# Minibinder edits against an Enterobacteriaceae glycosyltransferase family 2 protein

Target: MRSTISAVILSKNEESVIADCLKSLDWADEIILLDSGSQDSTIEIANTYNAKVYYNLEWQGFGKQRQLAQSYASSDYILMIDSDERISENLKNSIIEILTQENTSRDLVYSCNRRNLFIDKYLSHGGWYPDKVIRIYHKSITYNDNLVHESLNYGDRSVINLHGDILHLTCRDLSTFTKKQIAYAEDWANERFIVGKKTSLLSAFTHAIFSFFKSYIIRAGFLDGAHGLVLSVSIFNYTLSKYLFLWAKCKSKQS

Starting binder: MALSLAEFFDIFGRLAAWDAATADERFDRRNRGEMRRHPHLSDFENKFYQSYDELDDVLDELLD

Folding the sequences together gives this model.
Amino acid sequence: MRSTISAVILSKNEESVIADCLKSLDWADEIILLDSGSQDSTIEIANTYNAKVYYNLEWQGFGKQRQLAQSYASSDYILMIDSDERISENLKNSIIEILTQENTSRDLVYSCNRRNLFIDKYLSHGGWYPDKVIRIYHKSITYNDNLVHESLNYGDRSVINLHGDILHLTCRDLSTFTKKQIAYAEDWANERFIVGKKTSLLSAFTHAIFSFFKSYIIRAGFLDGAHGLVLSVSIFNYTLSKYLFLWAKCKSKQS
Amino acid sequence: MALSLAEFFDIFGRLAAWDAATADERFDRRNRGEMRRHPHLSDFENKFYQSYDELDDVLDELLD
């Protein structure tokens, strides 16, 4: 008799992506969806895929939300998955294979490779693949309490990497991707300014050039073609922005 | 800064070696929640940009 698995999903206003996620989980023994206040068609869509829908409007952070969602699961194993992710056929087969093994151990957790979408292409390089994540584990294991730095408390357990991909809708819109980069770059600059870091325009461009070469050359982004080049340019822009924001903060300081 | 071609490739090679040598440690830290993450970025975006922030710190040390 094989072990059972519950797919566990957190959601809020995910109508544009949740259907494909749920479709990729039609082989799971149970689908748990914990909603934190959707006002679009998310819940309606989830019901058409026979998901067990639960609600929690009192957000206490990602860690506690994942703990709560998992607590509704009745299977032996948990598949923790995001609404903008899909389980590939190869990964499905890998998971079913481990569930049919007679000697499955609680001393193991399972990772898999996430493949990240950039615009309209799932990338194979540039640090966008492989992107290893731990997503399959025995129900006795839970996430920590962290608000935004949640992680699985798997202790000294061995991690076994499964064959097959999670497909992640990382970036479908370059403008949104760039806006997030600017926000993150500004946070970096603020943190560094507060502790007294200084910079120069020459340093800014030097760092940006090395960031480009890491993405495009070291991580072989050039093998992703035009997408790899655009991504590497965006990373150049990210790094340059960090240092230019810091430079500007230093110039604005009363001396 | 005006780097010679030789200096550029020496720094590049040392950064590539550093990146390769620390990949497993970074994976372990991320999976135990030991890496800093920003709340407005996805898990992947946090890991991705953190790796470049770490590159910048290493590069600052090499250029001194």
């Amino acid at each position: 008799m094989r072990s059972t698995i519950s797919a566990v999903i957190l959601s809020k206003n995910e109508e544009s992506v949740i259907a494909d996620c749920l479709k990729s989980l039609d082989w799971a023994d149970e689908i748990i969806l914990l909603d934190s206040g959707s006002q679009d068609s998310t819940i309606e869509i989830a019901n058409t895929y026979n998901a067990k829908v639960y609600y929690n409007l009192e957000w206490q952070g990602f860690g506690k939300q994942r703990q709560l969602a998992q607590s509704y699961a009745s299977s032996d194993y948990i598949l923790m998955i995001d609404s903008d992710e899909r389980i590939s056929e190869n990964l499905k087969n890998s998971i079913i294979e481990i569930l049919t093994q007679e000697n499955t151990s609680r001393d193991l957790v399972y990772s898999c490779n996430r493949r990240n979408l950039f615009i309209d292409k799932y990338l194979s390089h540039g640090g966008w693949y492989p992107d290893k994540v731990i997503r399959i584990y025995h129900k006795s294991i839970t996430y920590n309490d962290n608000l935004v730095h949640e992680s699985l408390n798997y202790g000294d357990r061995s991690v076994i990497n499964l064959h097959g991909d999670i497909l992640h809708l990382t970036c479908r819109d370059l403008s949104t991707f760039t806006k997030k980069q600017i926000a993150y770059a500004e946070d970096w600059a603020n943190e560094r300014f507060i502790v007294g870091k200084k910079t120069s325009l020459l340093s800014a461009f030097t760092h940006a050039i090395f960031s480009f070469f890491k993405s495009y050359i070291i991580r072989a982004g050039f093998l992703d073609g035009a997408h790899g080049l655009v991504l590497s340019v965006s990373i150049f822009n990210y790094t340059l922005s960090k240092y230019l924001f810091l430079w500007a903060k230093c110039k604005s300081k009363q001396s | 800064m005006a780097l010679s071609l030789a200096e550029f490739f020496d720094i590049f090679g040392r950064l590539a070696a550093w990146d390769a040598a620390t990949a497993d440690e970074r994976f372990d830290r991320r999976n135990r929640g030991e890496m800093r993450r920003h709340p407005h970025l996805s898990d992947f975006e946090n890991k991705f940009y953190q790796s470049y922030d770490e590159l910048d710190d290493v590069l600052d040390e090499l250029l001194d």

All structures and binding outcomes here are computed predictions, not laboratory measurements.

## M35→L

Q: How does the binder edit M35→L compare with the start, the first incumbent?

A: Predicted binding is about the same, so the incumbent stays. Loop residue M35 only grazes target H149, and leucine finds no lasting partner.

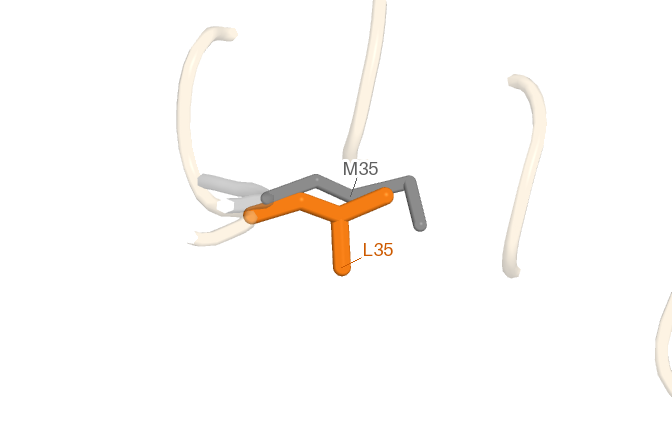
M35→L, with the old side chain gray and the new orange; target residues, blue in other close-ups, are too distant to draw. Dashes in these pictures mark polar contacts in a single prediction; some don't hold up in repeat predictions, and the text doesn't count them.

## F12→L

Q: What does F12→L do in helix 1?

A: This mutant is predicted to bind better and becomes the incumbent. Leucine keeps target F213 and I218 while trading I217 for F210. A smaller, branched side chain may fit this hydrophobic patch more comfortably.

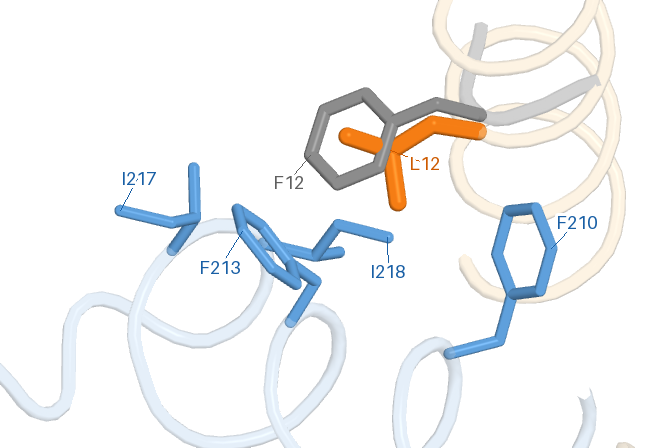
F12→L beside target F210, F213, I217 and I218.

## D57→A

Q: How does D57→A fare in helix 2?

A: It comes out about level in the prediction and is not kept. D57 merely brushes target R192 and alanine has no steady contact, so the charge seems dispensable here.

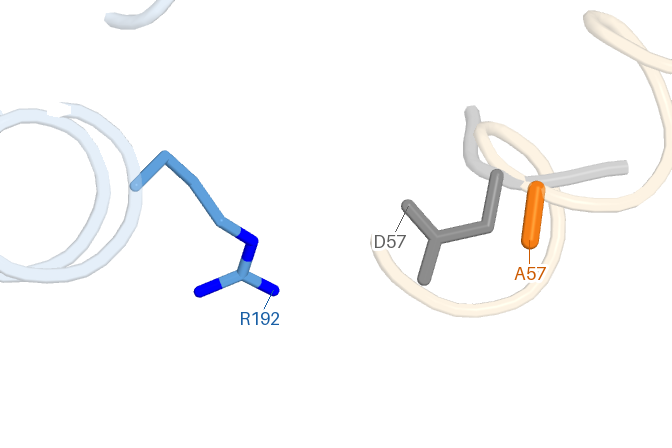
D57→A near target R192.

## R36→Y + H38→W + F44→N + L63→S

Q: What follows from R36→Y + H38→W + F44→N + L63→S?

A: The mutant is predicted to bind far worse. In helix 2, F44 lies against target N116, W128, D131 and T170, whereas N44 hydrogen-bonds to target D82, E85, R114 and R135. In the loop, Y36 shifts from target H149 to E191, and W38 reaches target W188 and E191. S63 loses a faint contact. Lost aromatic packing at 44 is a plausible cause, though no edit is isolated.

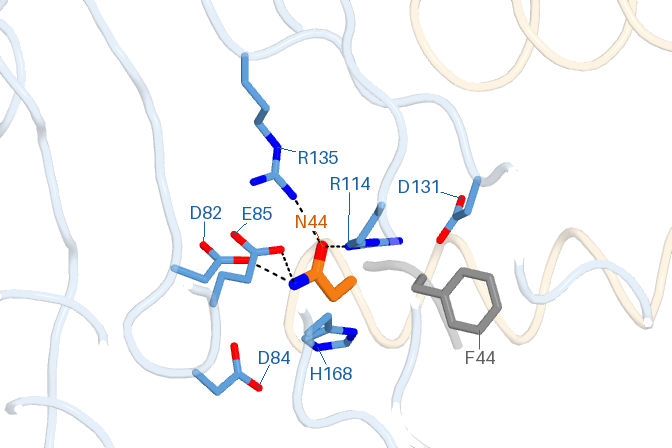
F44→N with target residues including D82, E85, R114 and R135.

## F8→V + L12→W + H38→M + K47→R

Q: Where does F8→V + L12→W + H38→M + K47→R land?

A: It comes out behind in the prediction. In helix 1, F8 meets target I209, F210 and F213, but V8 hardly reaches F210, and W12 loses target I218. M38 gives up a hydrogen bond to target D187, while R47 preserves the salt bridge to target D131. Poorer hydrophobic coverage may contribute.

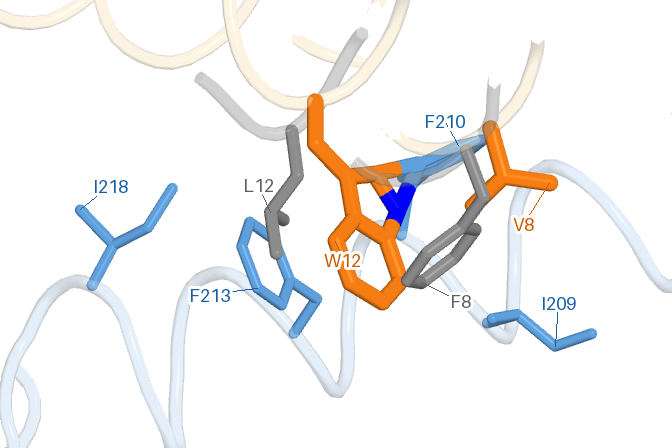
L12→W + F8→V beside target I209, F210, F213 and I218.

## F44→L + F48→W + D53→L + D56→G

Q: What happens with F44→L + F48→W + D53→L + D56→G, all in helix 2?

A: This mutant falls far behind in the prediction and adopts a different pose. Binder positions 44 and 48 leave target W128, while 53 and 56 lose their salt bridges to target K242. With the whole binder repositioned, no single edit can be blamed.

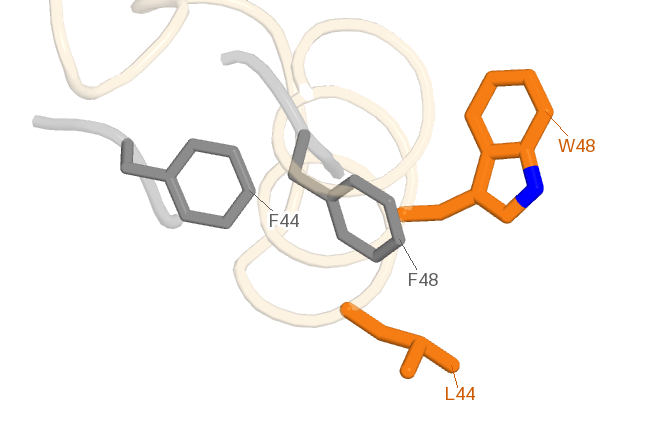
F44→L + F48→W, with the old binder overlaid on the new pose and no target residue near enough to draw.

## L63→F

Q: What is the effect of L63→F at the end of helix 2?

A: The mutant is predicted to bind worse. Leucine skims target T206, whereas phenylalanine rests against T206 and F210. Elsewhere, binder D53 loses target W188, but the contacts do not clearly explain the result.

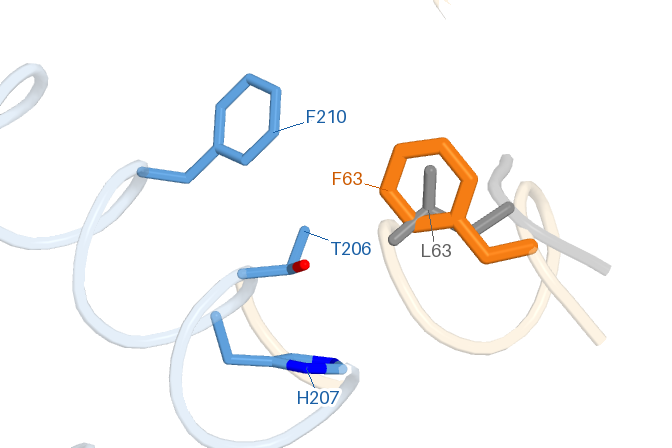
L63→F beside target T206, H207 and F210.

## F27→Y + R32→W + L41→V + F44→Y

Q: How does F27→Y + R32→W + L41→V + F44→Y compare?

A: It is predicted to bind far worse. Y27 trades target K132 for a hydrogen bond to R219, W32 has no stable partner, and V41 loses target K180. Y44 keeps its neighbors and hydrogen-bonds to the target G127 backbone, but binder D43 loses its salt bridge to target R114. No one change clearly explains so large a drop.

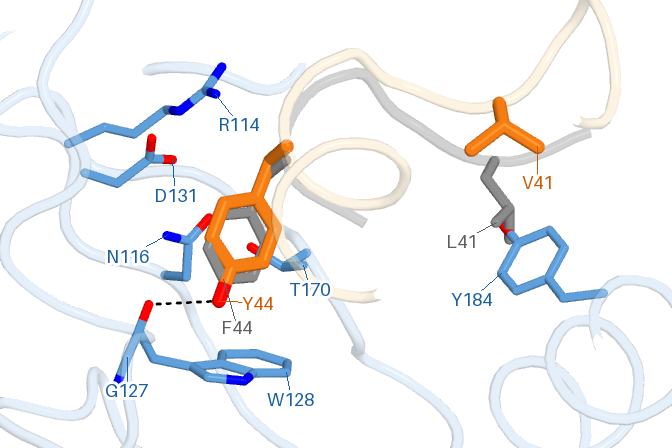
F44→Y + L41→V with target residues including R114, G127, W128 and Y184.

## L12→F + L41→Y + K47→D + Y52→F

Q: What comes of L12→F + L41→Y + K47→D + Y52→F?

A: The prediction puts it behind the incumbent. F12 restores a residue already less favored than leucine, and Y41 loses target K180. Reversing the charge at 47 removes the salt bridge to target D131, possibly a further cost. F52 retains tyrosine's contacts.

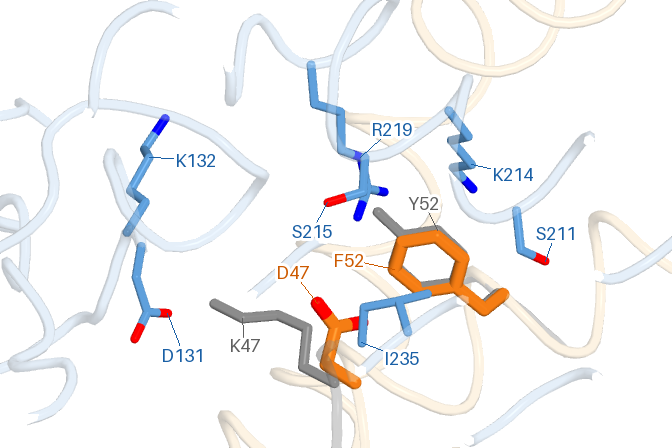
Y52→F + K47→D with target residues including D131, S211, K214 and I235.

## L59→H

Q: How does helix 2 respond to L59→H?

A: The mutant is predicted to bind worse. Both side chains touch target H207 and F210, but binder F8 loses target I209 and binder L15 loses target F210. The more polar histidine may unsettle this hydrophobic cluster.

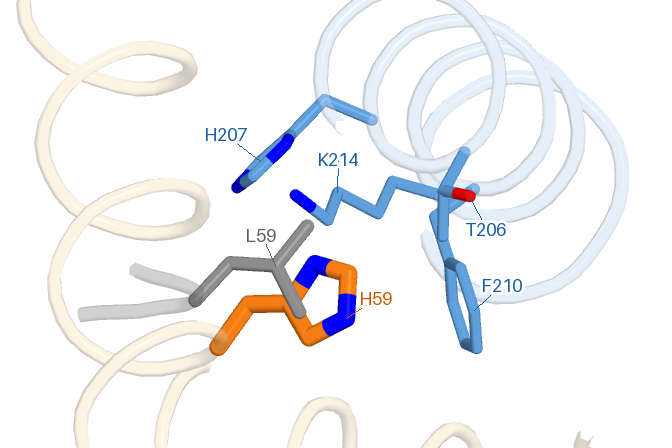
L59→H beside target T206, H207, F210 and K214.

## D43→E + Y52→R

Q: What does D43→E + Y52→R do in helix 2?

A: Predicted binding is essentially unchanged, and the incumbent still carries only F12→L. E43 adds a salt bridge to target R135 but approaches the like-charged target D82. R52 exchanges packing against target S211, K214, S215 and I235 for Y238, and sits near K214's positive charge. Gains and losses may cancel.

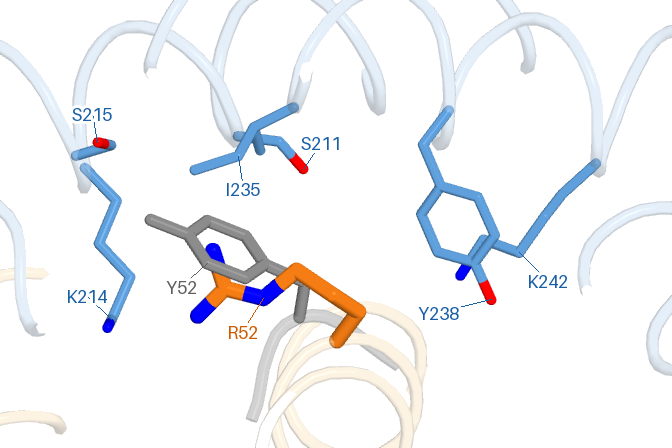
Y52→R with target residues including K214, I235 and Y238.

## H40→G + L55→F

Q: Where does H40→G + L55→F stand?

A: It comes out ahead in the prediction, and both edits carry forward. In helix 2, F55 keeps target K214 and adds F210, while loop position 40 only grazes target K180 either way. Binder D19 loses its salt bridge to target K214. Broader hydrophobic packing may explain the gain, but neither edit is tested alone.

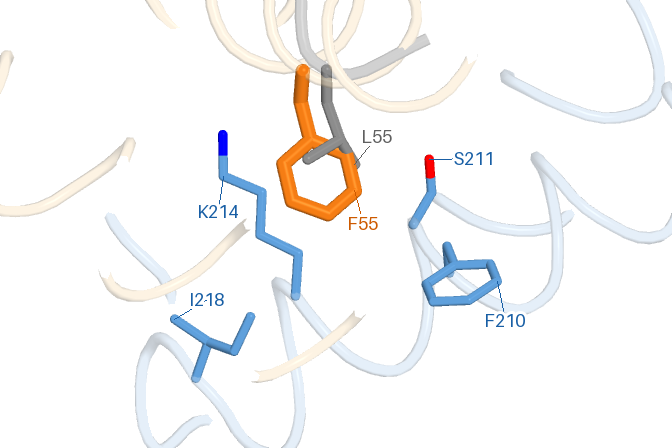
L55→F beside target F210, S211, K214 and I218.

## D56→G

Q: What does D56→G do by itself?

A: This mutant is predicted to bind better and takes over as incumbent. Glycine keeps the backbone hydrogen bond to target H207 but loses packing with H207 and Y243 and the salt bridge to K242. Binder F55 now reaches target I218, so helix 2 may settle differently, though the contacts explain the gain poorly.

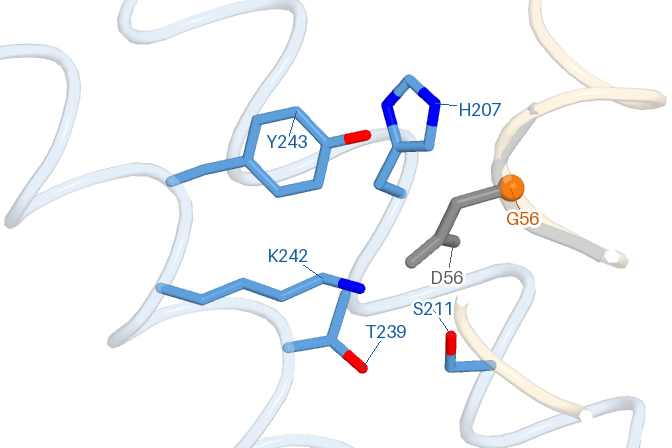
D56→G with target residues including H207, K242 and Y243.

## F8→I

Q: How does F8→I fare in helix 1?

A: It comes out behind in the prediction. The ring spans target I209, F210 and F213, whereas isoleucine scarcely reaches F210. Binder L3 and L12 also lose target F210 and I218, respectively. Like valine, isoleucine seems too short here.

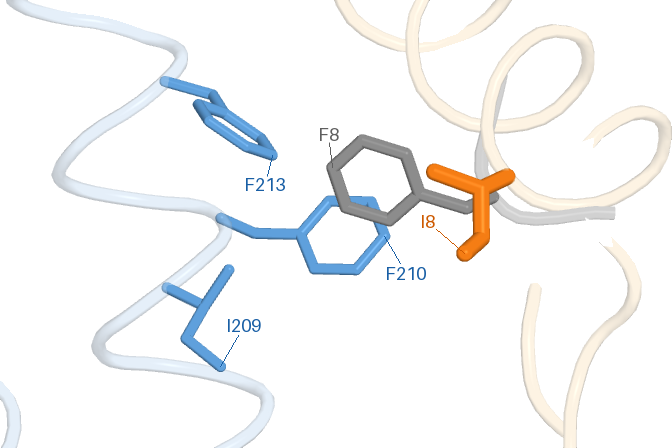
F8→I beside target I209, F210 and F213.

## R32→H

Q: What follows from R32→H in helix 1?

A: The prediction is roughly a tie, so R32 stays. Histidine still meets target Y154 and hydrogen-bonds to the G155 backbone. The hydrogen bond to target S151 disappears at no evident cost.

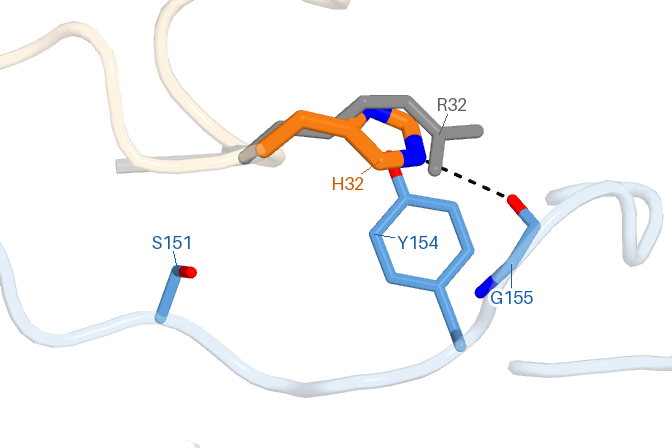
R32→H beside target S151, Y154 and G155.

## R32→H + M35→H + R36→H + R37→H

Q: What about R32→H + M35→H + R36→H + R37→H?

A: The mutant is predicted to bind worse. H35 loses target H149, and H36 loses arginine's salt bridge to target E191 and hydrogen bond to target Y184. H37 keeps target V148 and H149. Since R32→H alone changes little, the loop edits probably bear the cost.

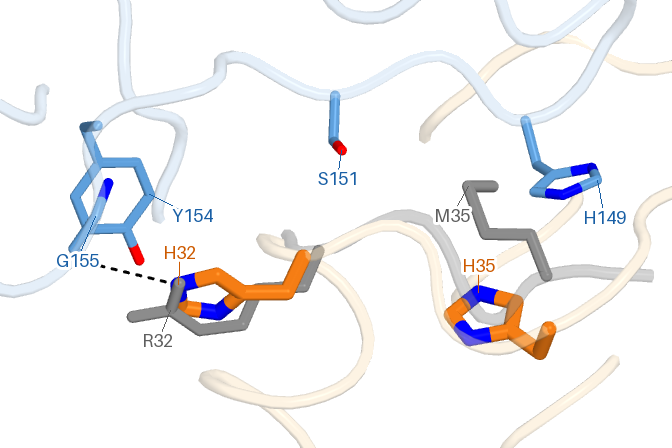
R32→H + M35→H beside target H149, S151, Y154 and G155.

## N31→S + Y49→F + G56→D + V58→K

Q: How does N31→S + Y49→F + G56→D + V58→K compare?

A: It comes out ahead in the prediction and becomes the incumbent. In helix 2, F49 loses the hydrogen bond to target Q181 but keeps its packing and adds target F177. D56 regains target K242 and Y243 and hydrogen-bonds to S211. S31 loses target I134, and position 58 remains without a steady partner. The aromatic surroundings may suit F49, but credit cannot be assigned, especially as glycine at 56 was favored when tested alone.

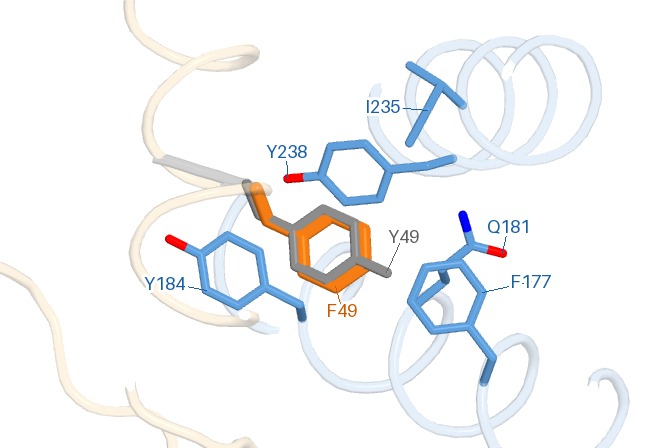
Y49→F beside target F177, Q181, Y184, I235 and Y238.

## What the target wants

The best design carries F12→L + N31→S + H40→G + Y49→F + L55→F + V58→K. It is predicted to bind far better than the start, with a confidently modelled interface.

Final binder: MALSLAEFFDILGRLAAWDAATADERFDRRSRGEMRRHPGLSDFENKFFQSYDEFDDKLDELLD

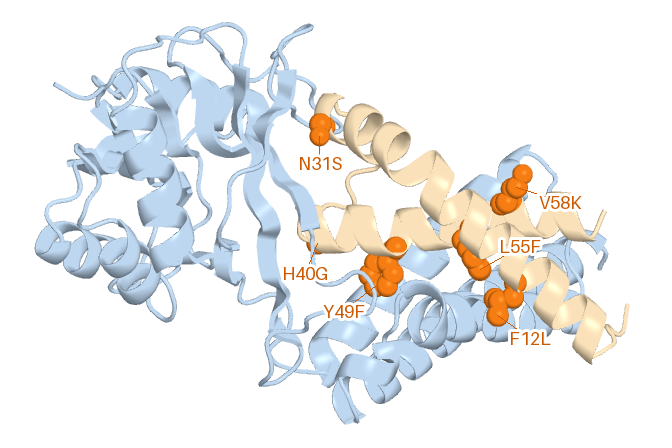
The final complex, with the target pale blue, the binder pale orange and side chains that differ from the start as orange spheres.

The predictions favor well-fitted hydrophobic side chains over target F210, F213 and I218: phenylalanine at binder position 8, leucine at 12 and 59, and probably phenylalanine at 55. The favored designs also keep binder F44 and F48 against target W128, and an aromatic ring at 49 beside target Y184 and Y238.

Around this core, the best model pairs binder R36, D43, K47 and D53 with target E191, R114, D131 and K242, respectively, though none is tested alone. Binder position 56 accepts glycine or aspartate, and 32, 35 and 57 tolerate the single edits tried.

The predictions disfavor shorter side chains at binder position 8, histidine at 59 and phenylalanine at 63. They also go against combinations that replace F44, reverse the charge at 47 or fill the loop with histidines.